# Side-chain changes in an antibody Fv directed at Staphylococcus aureus SAR1071

A helical lysine, met by two acidic side chains and a tyrosine from the antibody, marks this site on the UPF0223 protein SAR1071 of Staphylococcus aureus. Around it lie a short proline-alanine loop and helical surfaces rich in charged residues.

Target sequence: MEYEYPIDLDWSNEEMILVINFFNHVEKYYESGVTAGDFMDAYKRFKEIVPAKAEEKQIFNTFEKSSGYNSYKAVQDVKTHSEEQRVTAKK

Starting Fv: VH: EVQLVQSGAEVKKPGESLKISCKGSGYSSSKPLFGWVRQMPGKGLEWMGIINPNTSRARYSPSFQGQVTISADKSITTAYLQWSSLKASDTAMYYCARGWFDENFHLKFLWGQGTLVTVSS VL: DIVMTQTPLSSPVTLGQPASISCRSSQSLEDGFGNSSLSWLQQRPGQPPRLLIYEASNRDSGVPDRFSGSGAGTDFTLKISRVEAEDVGVYYCMQLYAKPFTFGGGTKVEIK

This is the structural model for those sequences.
């Protein structure tokens, strides 16, 4: 699956890769499942690039418009699991 | 627990350059963010900017953009605040703030002891 | 920039009596999880700031339970149920919602 990712022109290439990697984990959560530890590590790195909540909100909304995936729900669900657990969205 | 130690007080003249430091230490896999805060004598707190040492990208409050340089050396977990030409109005206490995300991903800051910078002729 | 307005500027309080500090933001601080990105800091005389409350109502580790935070959106309150001598200092609210992060102007709590 190929989705249009939110991009901030102020990001470096390294920052952009880390942000896209987080959304790849969101995609896997909805499509095939993720290891909770891997997902939450990706979210941690995303937060270090996007520490402000206003930017996070805008970025998550942009990704949801293009993908249909709710990143807030993914984070909330995966966070309740132990690191080694595999988690998949239930539809 | 994480510790944060800033460089010592500085007495400078207008026009001189200065670079002050803030070193983080402690246990944890968390990747620290470093913020800088100015407190002019008898005044409140002012956010200057923040840096992610892993990406070396600094973000500044508008009033500080172009006035200071925030940089970092991730190999020694140290952030820097630098002036190329100090002004008397730069006389202030400068706090370093080490940021991290807790288990619920709330951004929290640990504050350094402060570095007093005095600029007078 | 989000403007943070604190009232009062000064709060002289008799030992053992409550203190209440208000903080208002120029726009909502509510994130996508429904939490408000508002912290309260304490600065004792001659000391650096210290985190008291994060996310509007959560006490940081080691903060006495006489400190409580409340509010959401744009309207926040820090309460000290019984002021002690060690509570003298300046209290700041700080928003972590949008860049640049900003502080309120501070409220000085002192013993009268």
């Amino acid at each position: 699956m190929e989705y249009e990712y939110p991009i901030d022109l102020d990001w470096s290439n390294e920052e952009m890769i880390l942000v896209i990697n987080f959304f790849n984990h969101v995609e896997k959560y909805y499509e095939s499942g993720v290891t909770a530890g891997d997902f939450m590590d990706a979210y941690k790195r995303f937060k270090e690039i996007v520490p402000a909540k206003a930017e996070e909100k805008q970025i998550f909304n942009t990704f949801e418009k293009s993908s249909g995936y709710n990143s807030y729900k993914a984070v909330q669900d995966v966070k309740t699991h132990s690191e080694e657990q595999r988690v998949t969205a239930k539809k | 627990e994480v510790q944060l130690v800033q460089s010592g007080a500085e007495v400078k003249k207008p026009g001189e350059s200065l670079k002050i430091s803030c070193k983080g230490s402690g246990y944890s896999s968390s990747k620290p963010l470093f913020g800088w805060v100015r407190q002019m004598p008898g005044k409140g707190l002012e956010w200057m900017g923040i840096i992610n040492p892993n990406t070396s990208r600094a973000r500044y409050s508008p009033s500080f953009q172009g006035q200071v340089t925030i940089s970092a050396d991730k190999s020694i977990t140290t952030a820097y605040l630098q002036w190329s030409s100090l002004k008397a109005s730069d006389t202030a206490m400068y706090y370093c703030a080490r940021g991290w995300f807790d288990e619920n991903f709330h951004l929290k800051f640990l504050w350094g002891q402060g570095t007093l910078v005095t600029v007078s002729s | 920039d989000i403007v943070m307005t604190q009232t009062p500027l000064s709060s002289p309080v008799t030992l053992g009596q409550p203190a209440s500090i208000s903080c208002r933001s120029s726009q909502s601080l509510e994130d996508g999880f429904g939490n408000s990105s508002l912290s309260w800091l304490q600065q004792r005389p001659g000391q650096p700031p210290r985190l008291l409350i994060y996310e509007a109502s959560n006490r940081d580790s080691g903060v006495p339970d006489r400190f409580s935070g409340s509010g959401a959106g744009t309207d926040f309150t820090l309460k000290i149920s019984r002021v002690e001598a060690e509570d003298v200092g300046v209290y700041y609210c700080m928003q972590l919602y949008a860049k640049p992060f900003t502080f309120g102007g501070g409220t000085k709590v002192e013993i009268k």

All structures are computed, and each effect on binding reflects how a prediction model rates the interface, with nothing measured. Heavy- and light-chain residues carry the prefixes H: and L:, target residues carry none, and numbering is sequential along each chain. The parent sequence is the best design at the time of each trial.

## 1. H:Thr55→Trp

H:Thr55 in CDR-H2 rests against Glu15 and hydrogen-bonds to it. With tryptophan here, predicted affinity falls. The indole spreads over Glu14, Glu15, Leu18 and Ile49, but the hydrogen bond disappears, as do the H:Leu33 contact with Pro51 and the bond from H:Asn52 to the Glu48 backbone. The added bulk probably unsettles its neighbours.

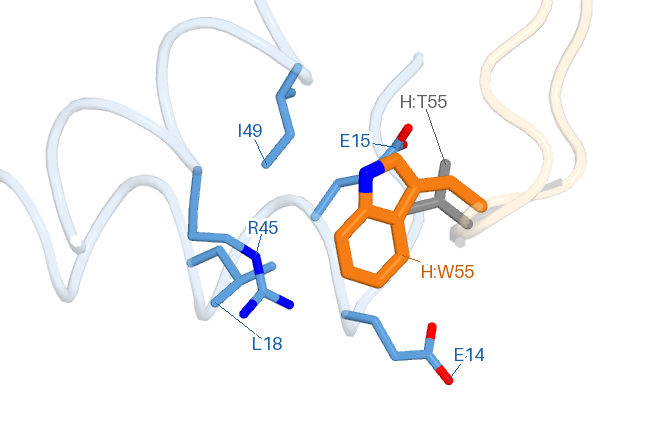
H:Thr55→Trp, with the old side chain in gray, the new one in orange, and target residues including Glu15, Leu18 and Ile49 in blue. Throughout, dashed lines are the polar contacts of just the one model drawn; a bond that most other predictions lack is treated as absent in the text.

## 2. L:Phe33→Ile

The ring of L:Phe33 in CDR-L1 lies across Tyr72, Val75 and Gln76. The isoleucine variant is predicted to bind more weakly. Of those partners only Gln76 remains, which suggests that a shorter, branched side chain cannot span this helical patch.

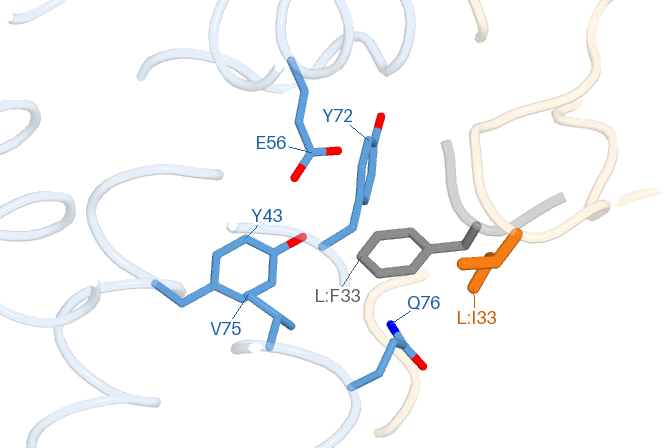
L:Phe33→Ile beside Tyr43, Tyr72, Val75 and Gln76.

## 3. H:Leu33→Lys

Lysine replaces the CDR-H1 leucine that sits against Pro51. Computed binding goes down. The lysine still reaches Pro51, but H:Asn52 switches its hydrogen bond from the Glu48 backbone to Glu15, and H:Thr55 loses its own bond to Glu15. A charge beside the nonpolar proline may disturb this polar network.

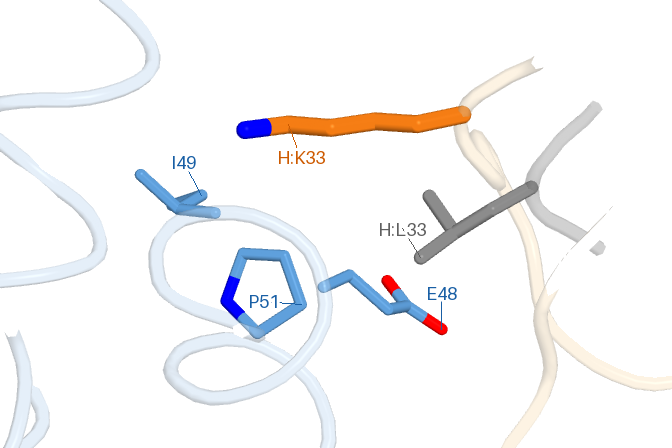
H:Leu33→Lys with Glu48, Ile49 and Pro51.

## 4. H:Phe101→Met

H:Phe101 in CDR-H3 contacts Lys47, Glu48 and Pro51. The methionine variant is expected to be a weaker binder. It keeps Lys47 and Pro51 but leaves Glu48, whose backbone also loses the H:Asn52 hydrogen bond. A new salt bridge from H:Arg59 to the target's Glu55 appears not to make up for the missing flat ring.

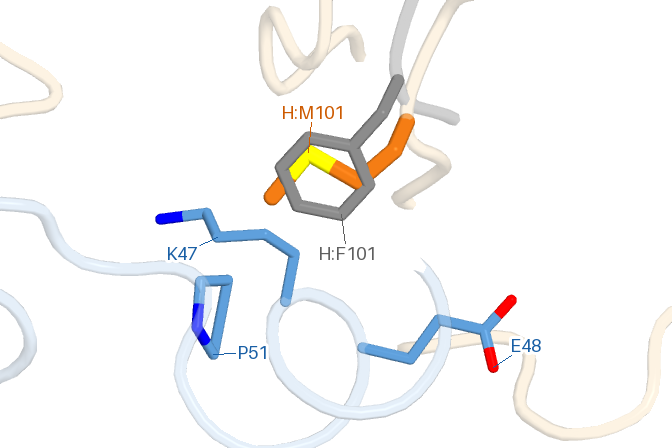
H:Phe101→Met among Lys47, Glu48 and Pro51.

## 5. H:Phe105→Val

Further along CDR-H3, H:Phe105 touches Met40, Tyr43, Lys44 and Lys79. Predicted affinity rises with valine, and this variant becomes the parent sequence. Valine settles against Tyr43 and Lys47, while H:Arg57 gains contact with Asp10 and a salt bridge to Glu15. A compact side chain may let the heavy chain seat better, even though it touches less of the target itself.

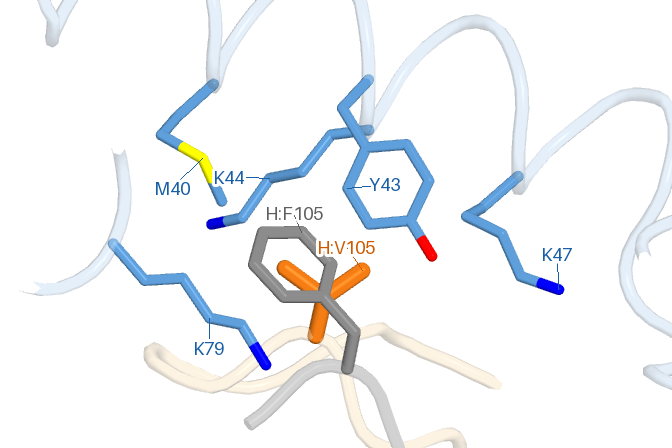
H:Phe105→Val with Met40, Tyr43, Lys44, Lys47 and Lys79.

## 6. L:Ser37→Arg/L:Ala98→Val

In the parent sequence, L:Ser37 in CDR-L1 grazes Lys53, and L:Ala98 in CDR-L3 lies just within reach of Ala52 and Ala54. Computed binding goes down sharply when both are enlarged. The Fv cannot be placed reliably, so its new contacts are unknown. Repulsion between arginine and Lys53 is plausible, as is crowding, but the two changes cannot be separated.

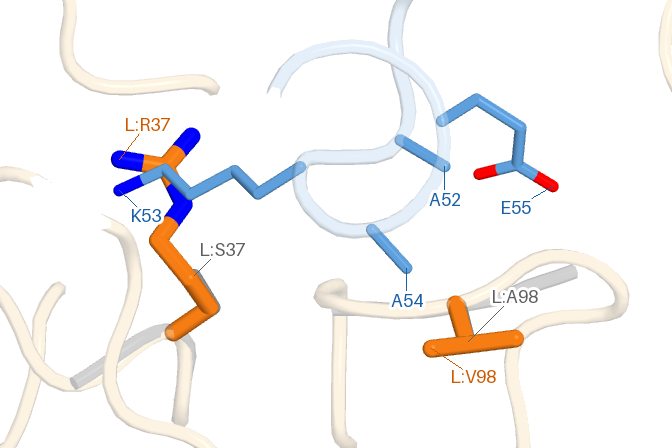
L:Ser37→Arg/L:Ala98→Val laid onto the pose of the parent sequence, near Ala52, Lys53 and Ala54.

## 7. H:Asn104→Trp/L:Gly32→Leu

H:Asn104 in CDR-H3 hydrogen-bonds to Lys79 through its backbone, and L:Gly32 in CDR-L1 skims Tyr72. The double variant is inferior by the score. Tryptophan preserves the backbone bond and leucine makes fuller contact with Tyr72, so the contacts do not explain the decline.

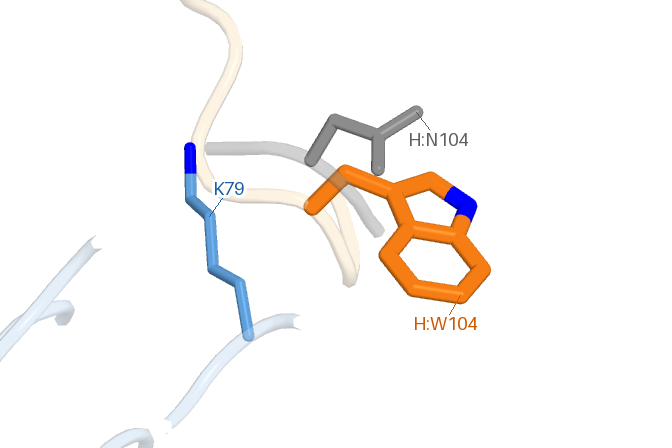
H:Asn104→Trp next to Lys79.

## 8. L:Tyr97→Gln

L:Tyr97 in CDR-L3 lies against Lys53 and Ala54 and forms backbone-to-backbone hydrogen bonds with both. With glutamine, the Fv is predicted to bind far more weakly, and no dependable arrangement of the complex emerges. Glutamine has the same backbone groups, so the aromatic ring probably supplies packing that holds them in register.

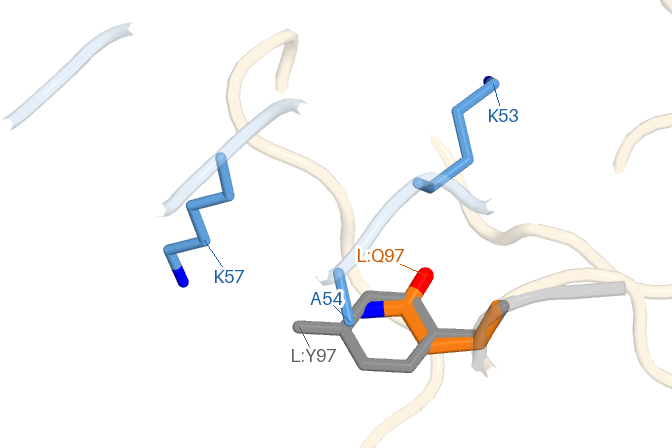
L:Tyr97→Gln with Lys53, Ala54 and Lys57.

## 9. L:Glu55→Trp

L:Glu55 in CDR-L2 forms a salt bridge with Lys53. On its replacement by tryptophan, predicted affinity falls steeply. The indole only brushes Lys53 and Lys79, and both H:Leu33 and L:Lys99 lose contact with Pro51. The likely cost is a lost charge pair, compounded by bulk that shifts the interface.

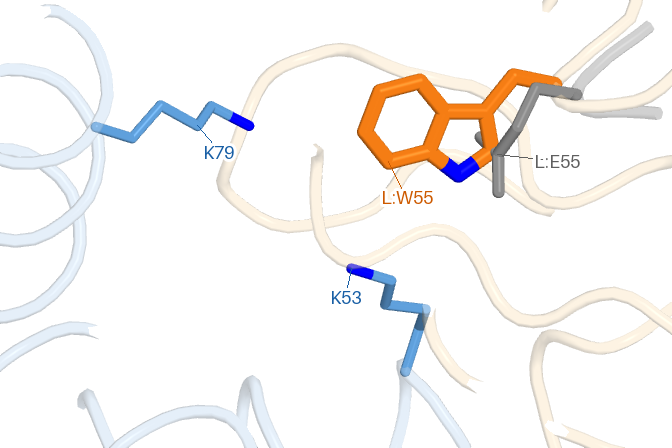
L:Glu55→Trp near Lys53 and Lys79.

## 10. H:Lys31→Gln/L:Ala98→Tyr

H:Lys31 in CDR-H1 leans on Glu48, while L:Ala98 has only marginal contact with Ala52 and Ala54. This variant is expected to be a much weaker binder. Glutamine scarcely reaches Glu48. Tyrosine meets Ala54, but L:Asp31 no longer rests against Lys53, and L:Phe33 leaves Val75 and Gln76. Together with trial 6, this hints at limited room around L:Ala98, although neither trial isolates that position.

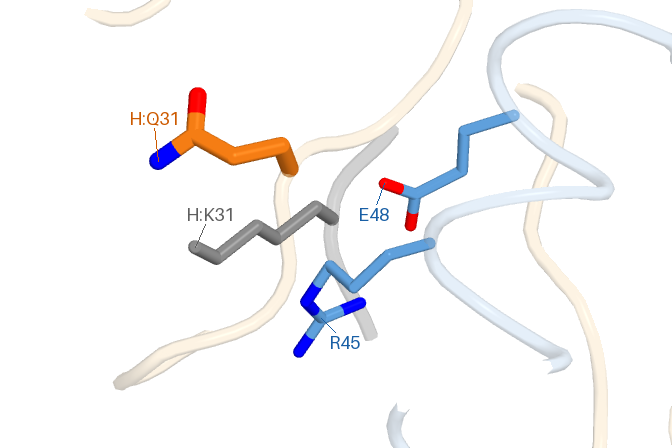
H:Lys31→Gln beside Arg45 and Glu48.

## 11. L:Gly32→Ser

Here L:Gly32, at the edge of Tyr72, is changed alone. Computed binding goes down. Serine makes closer contact with Tyr72, so lost packing is not the explanation. Glycine may permit a loop conformation that side chains disfavor, which would also fit trial 7.

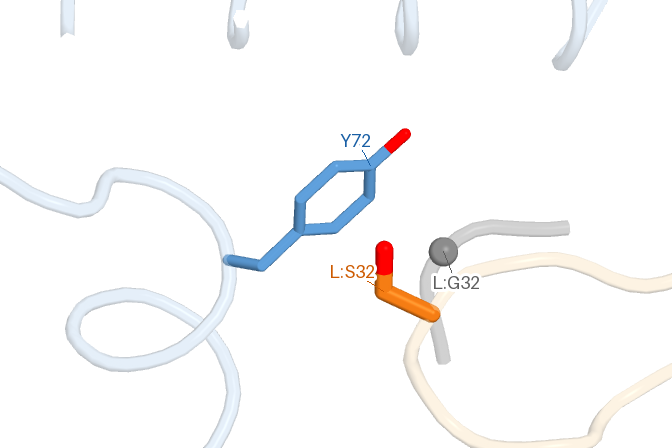
L:Gly32→Ser next to Tyr72.

## 12. H:Phe101→Ile/L:Tyr97→Phe

Two aromatic residues change together: H:Phe101, over Lys47, Glu48 and Pro51, and L:Tyr97, against Lys53 and Ala54. The variant is predicted to bind more weakly. L:Phe97 retains the tyrosine's packing and backbone bonds, whereas H:Ile101 trades Pro51 for Lys44, and H:Arg57 loses its packing against Glu15. The contacts point toward the isoleucine, but a role for the missing hydroxyl is not excluded.

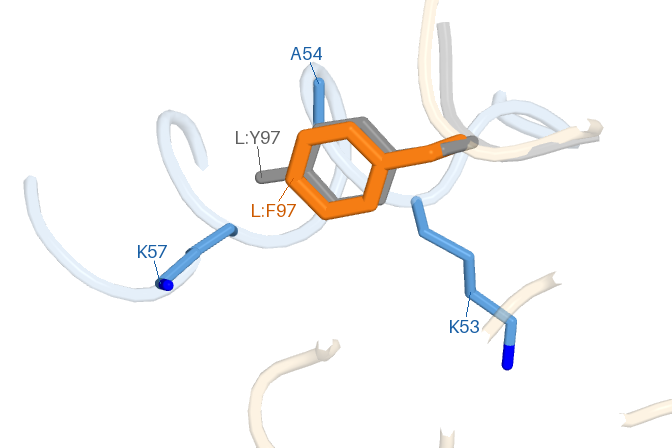
L:Tyr97→Phe with Lys53, Ala54 and Lys57.

## 13. H:Phe101→His/L:Gly32→Trp

Histidine replaces the ring that covers Lys47, Glu48 and Pro51, and tryptophan replaces the glycine bordering Tyr72. By the score, the result is inferior. Histidine touches Lys44 and Lys47 and makes a backbone hydrogen bond to Lys44, but gives up Glu48 and Pro51. Tryptophan reaches Lys57 and Tyr72, while L:Lys99 leaves Ala52. Either change could be responsible, given trials 4 and 11.

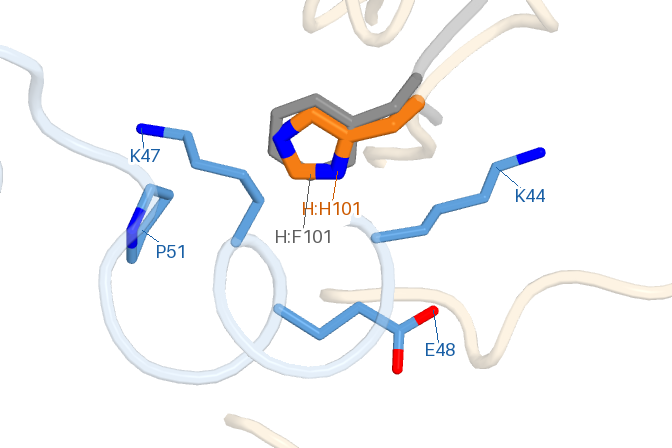
H:Phe101→His among Lys44, Lys47, Glu48 and Pro51.

## 14. H:Asn54→Val/L:Gly32→Val

H:Asn54 in CDR-H2 and L:Gly32 make only glancing contact, with Glu14 and Tyr72 respectively. Predicted affinity falls markedly with valine at both. H:Val54 remains peripheral, L:Val32 presses on Tyr72, H:Thr55 gains Glu14, and L:Lys99 loses Ala52. These small shifts do not account for so large a drop. Backbone strain is possible, since glycine and asparagine often adopt turn conformations that valine tolerates poorly.

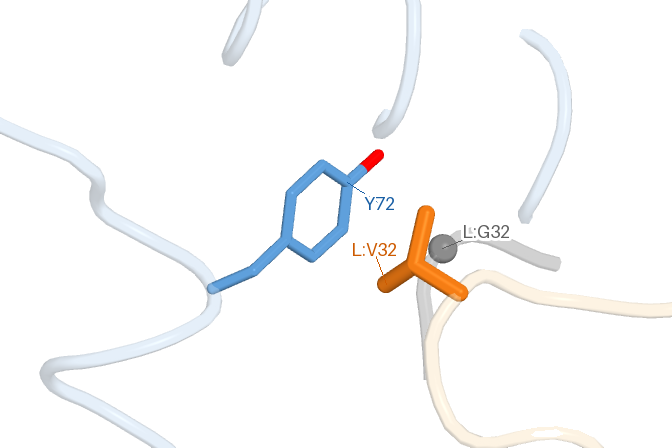
L:Gly32→Val beside Tyr72.

## 15. H:Phe101→Gly

This change removes the side chain that spans Lys47, Glu48 and Pro51. The variant is expected to be a far weaker binder. Glycine merely grazes Lys44, and the other heavy-chain loops exchange contacts: H:Lys31 forms a salt bridge with Glu48, H:Asn52 moves its hydrogen bond from Glu48 to Glu15, and H:Arg57 loses its bond to the Asp10 backbone. The ring apparently both fills space and keeps neighbouring contacts aligned.

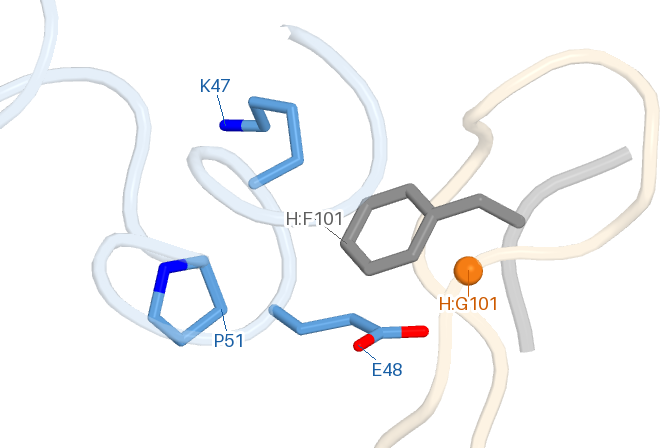
H:Phe101→Gly with Lys47, Glu48 and Pro51.

## 16. H:Lys31→Trp/L:Glu55→Gln

H:Lys31 lies against Glu48, and L:Glu55 pairs with Lys53. With both charges removed, computed binding goes down. Tryptophan hardly meets Glu48, and glutamine has no stable partner on the target. H:Arg59 gains a salt bridge to Glu15, but H:Asn52 loses its Glu48 bond and L:Lys99 leaves Pro51 and Ala52. As in trial 9, the broken Lys53 salt bridge is a likely contributor, though it is not isolated here.

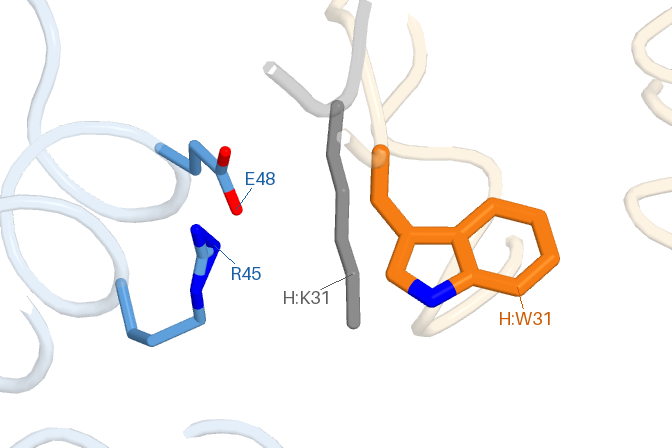
H:Lys31→Trp near Arg45 and Glu48.

## 17. L:Lys99→Leu

In the parent sequence, L:Lys99 in CDR-L3 runs alongside Pro51 and Ala52. The leucine variant is predicted to bind more tightly and is carried forward. Leucine contacts only Ala52, and H:Arg57 loses its packing and hydrogen bond with Asp10, so the contacts alone do not explain the gain. An uncharged side chain may be cheaper to bury beside this nonpolar loop.

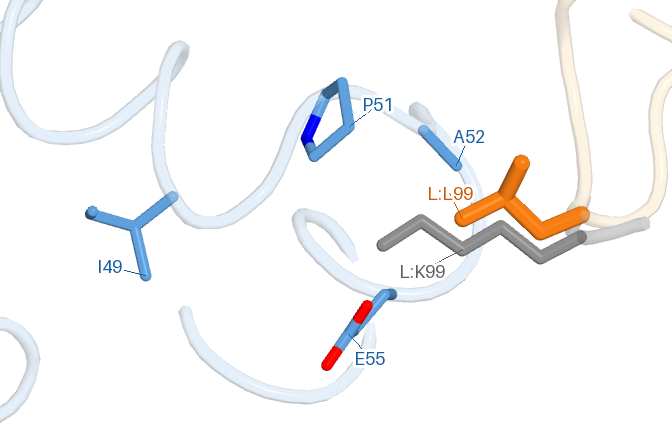
L:Lys99→Leu with the target's Ile49, Pro51, Ala52 and Glu55.

## 18. L:Glu30→Leu/L:Ser37→Gly

Both positions lie in CDR-L1, where L:Glu30 lightly touches Lys57 and L:Ser37 lightly touches Lys53. Predicted affinity rises, and both changes are kept. The backbone of L:Leu30 hydrogen-bonds to Lys57, while L:Gly37 stays at the margin of Lys53. The loop may settle into a better fit, despite bringing L:Asp31 near the like charge of Glu56. Neither change can be credited alone.

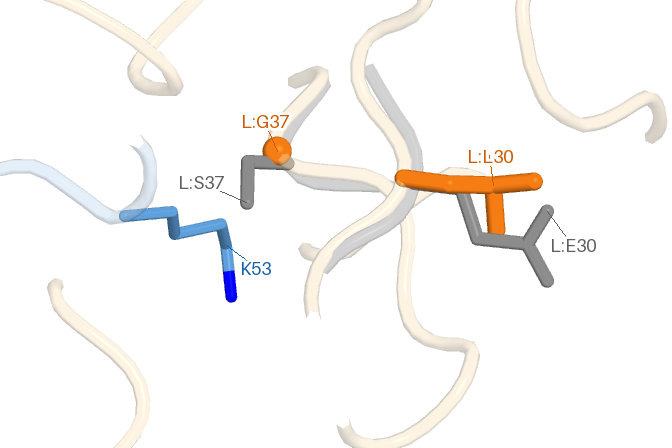
L:Glu30→Leu/L:Ser37→Gly, shown with Lys53.

## The resulting design and the target's preferences

The best design combines H:Phe105→Val/L:Glu30→Leu/L:Ser37→Gly/L:Lys99→Leu. It is far superior to the starting Fv by the score, and its interface is predicted with confidence.

Final Fv: VH: EVQLVQSGAEVKKPGESLKISCKGSGYSSSKPLFGWVRQMPGKGLEWMGIINPNTSRARYSPSFQGQVTISADKSITTAYLQWSSLKASDTAMYYCARGWFDENVHLKFLWGQGTLVTVSS VL: DIVMTQTPLSSPVTLGQPASISCRSSQSLLDGFGNSGLSWLQQRPGQPPRLLIYEASNRDSGVPDRFSGSGAGTDFTLKISRVEAEDVGVYYCMQLYALPFTFGGGTKVEIK

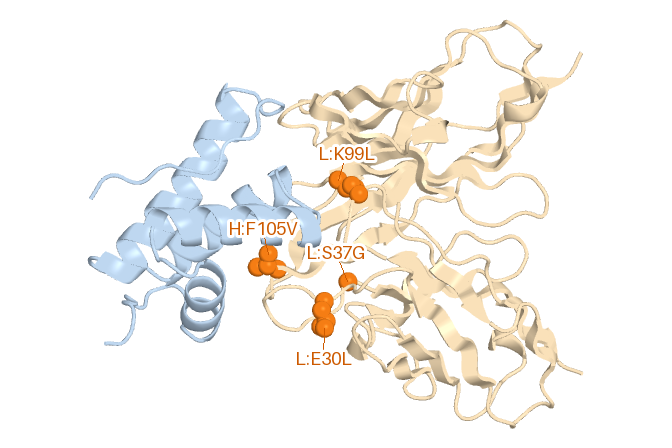
The whole final complex, with the target in pale blue, the Fv in pale orange, and side chains that differ from the start as orange spheres.

The predictions favor a binder that surrounds Lys53, with the acidic L:Asp31 and L:Glu55 pairing with its charge and an aromatic residue at L:97 lying against it and Ala54. They also favor phenylalanine at H:101, across Lys47, Glu48 and Pro51, and at L:33, across Tyr72, Val75 and Gln76. Leucine is preferred to lysine at H:33 and L:99, which face the nonpolar Pro51 and Ala52. Small polar residues at H:52 and H:55 supply hydrogen bonds to the Glu48 backbone and Glu15.

Elsewhere the predictions lean toward compact residues: valine at H:105, glycine at L:32 and, on the evidence of paired changes only, alanine at L:98 and glycine at L:37 alongside leucine at L:30. They argue against removing the rings at H:101, L:33 and L:97, giving up the charge at L:55, or adding bulk at H:55 or L:32 simply to touch more of the target.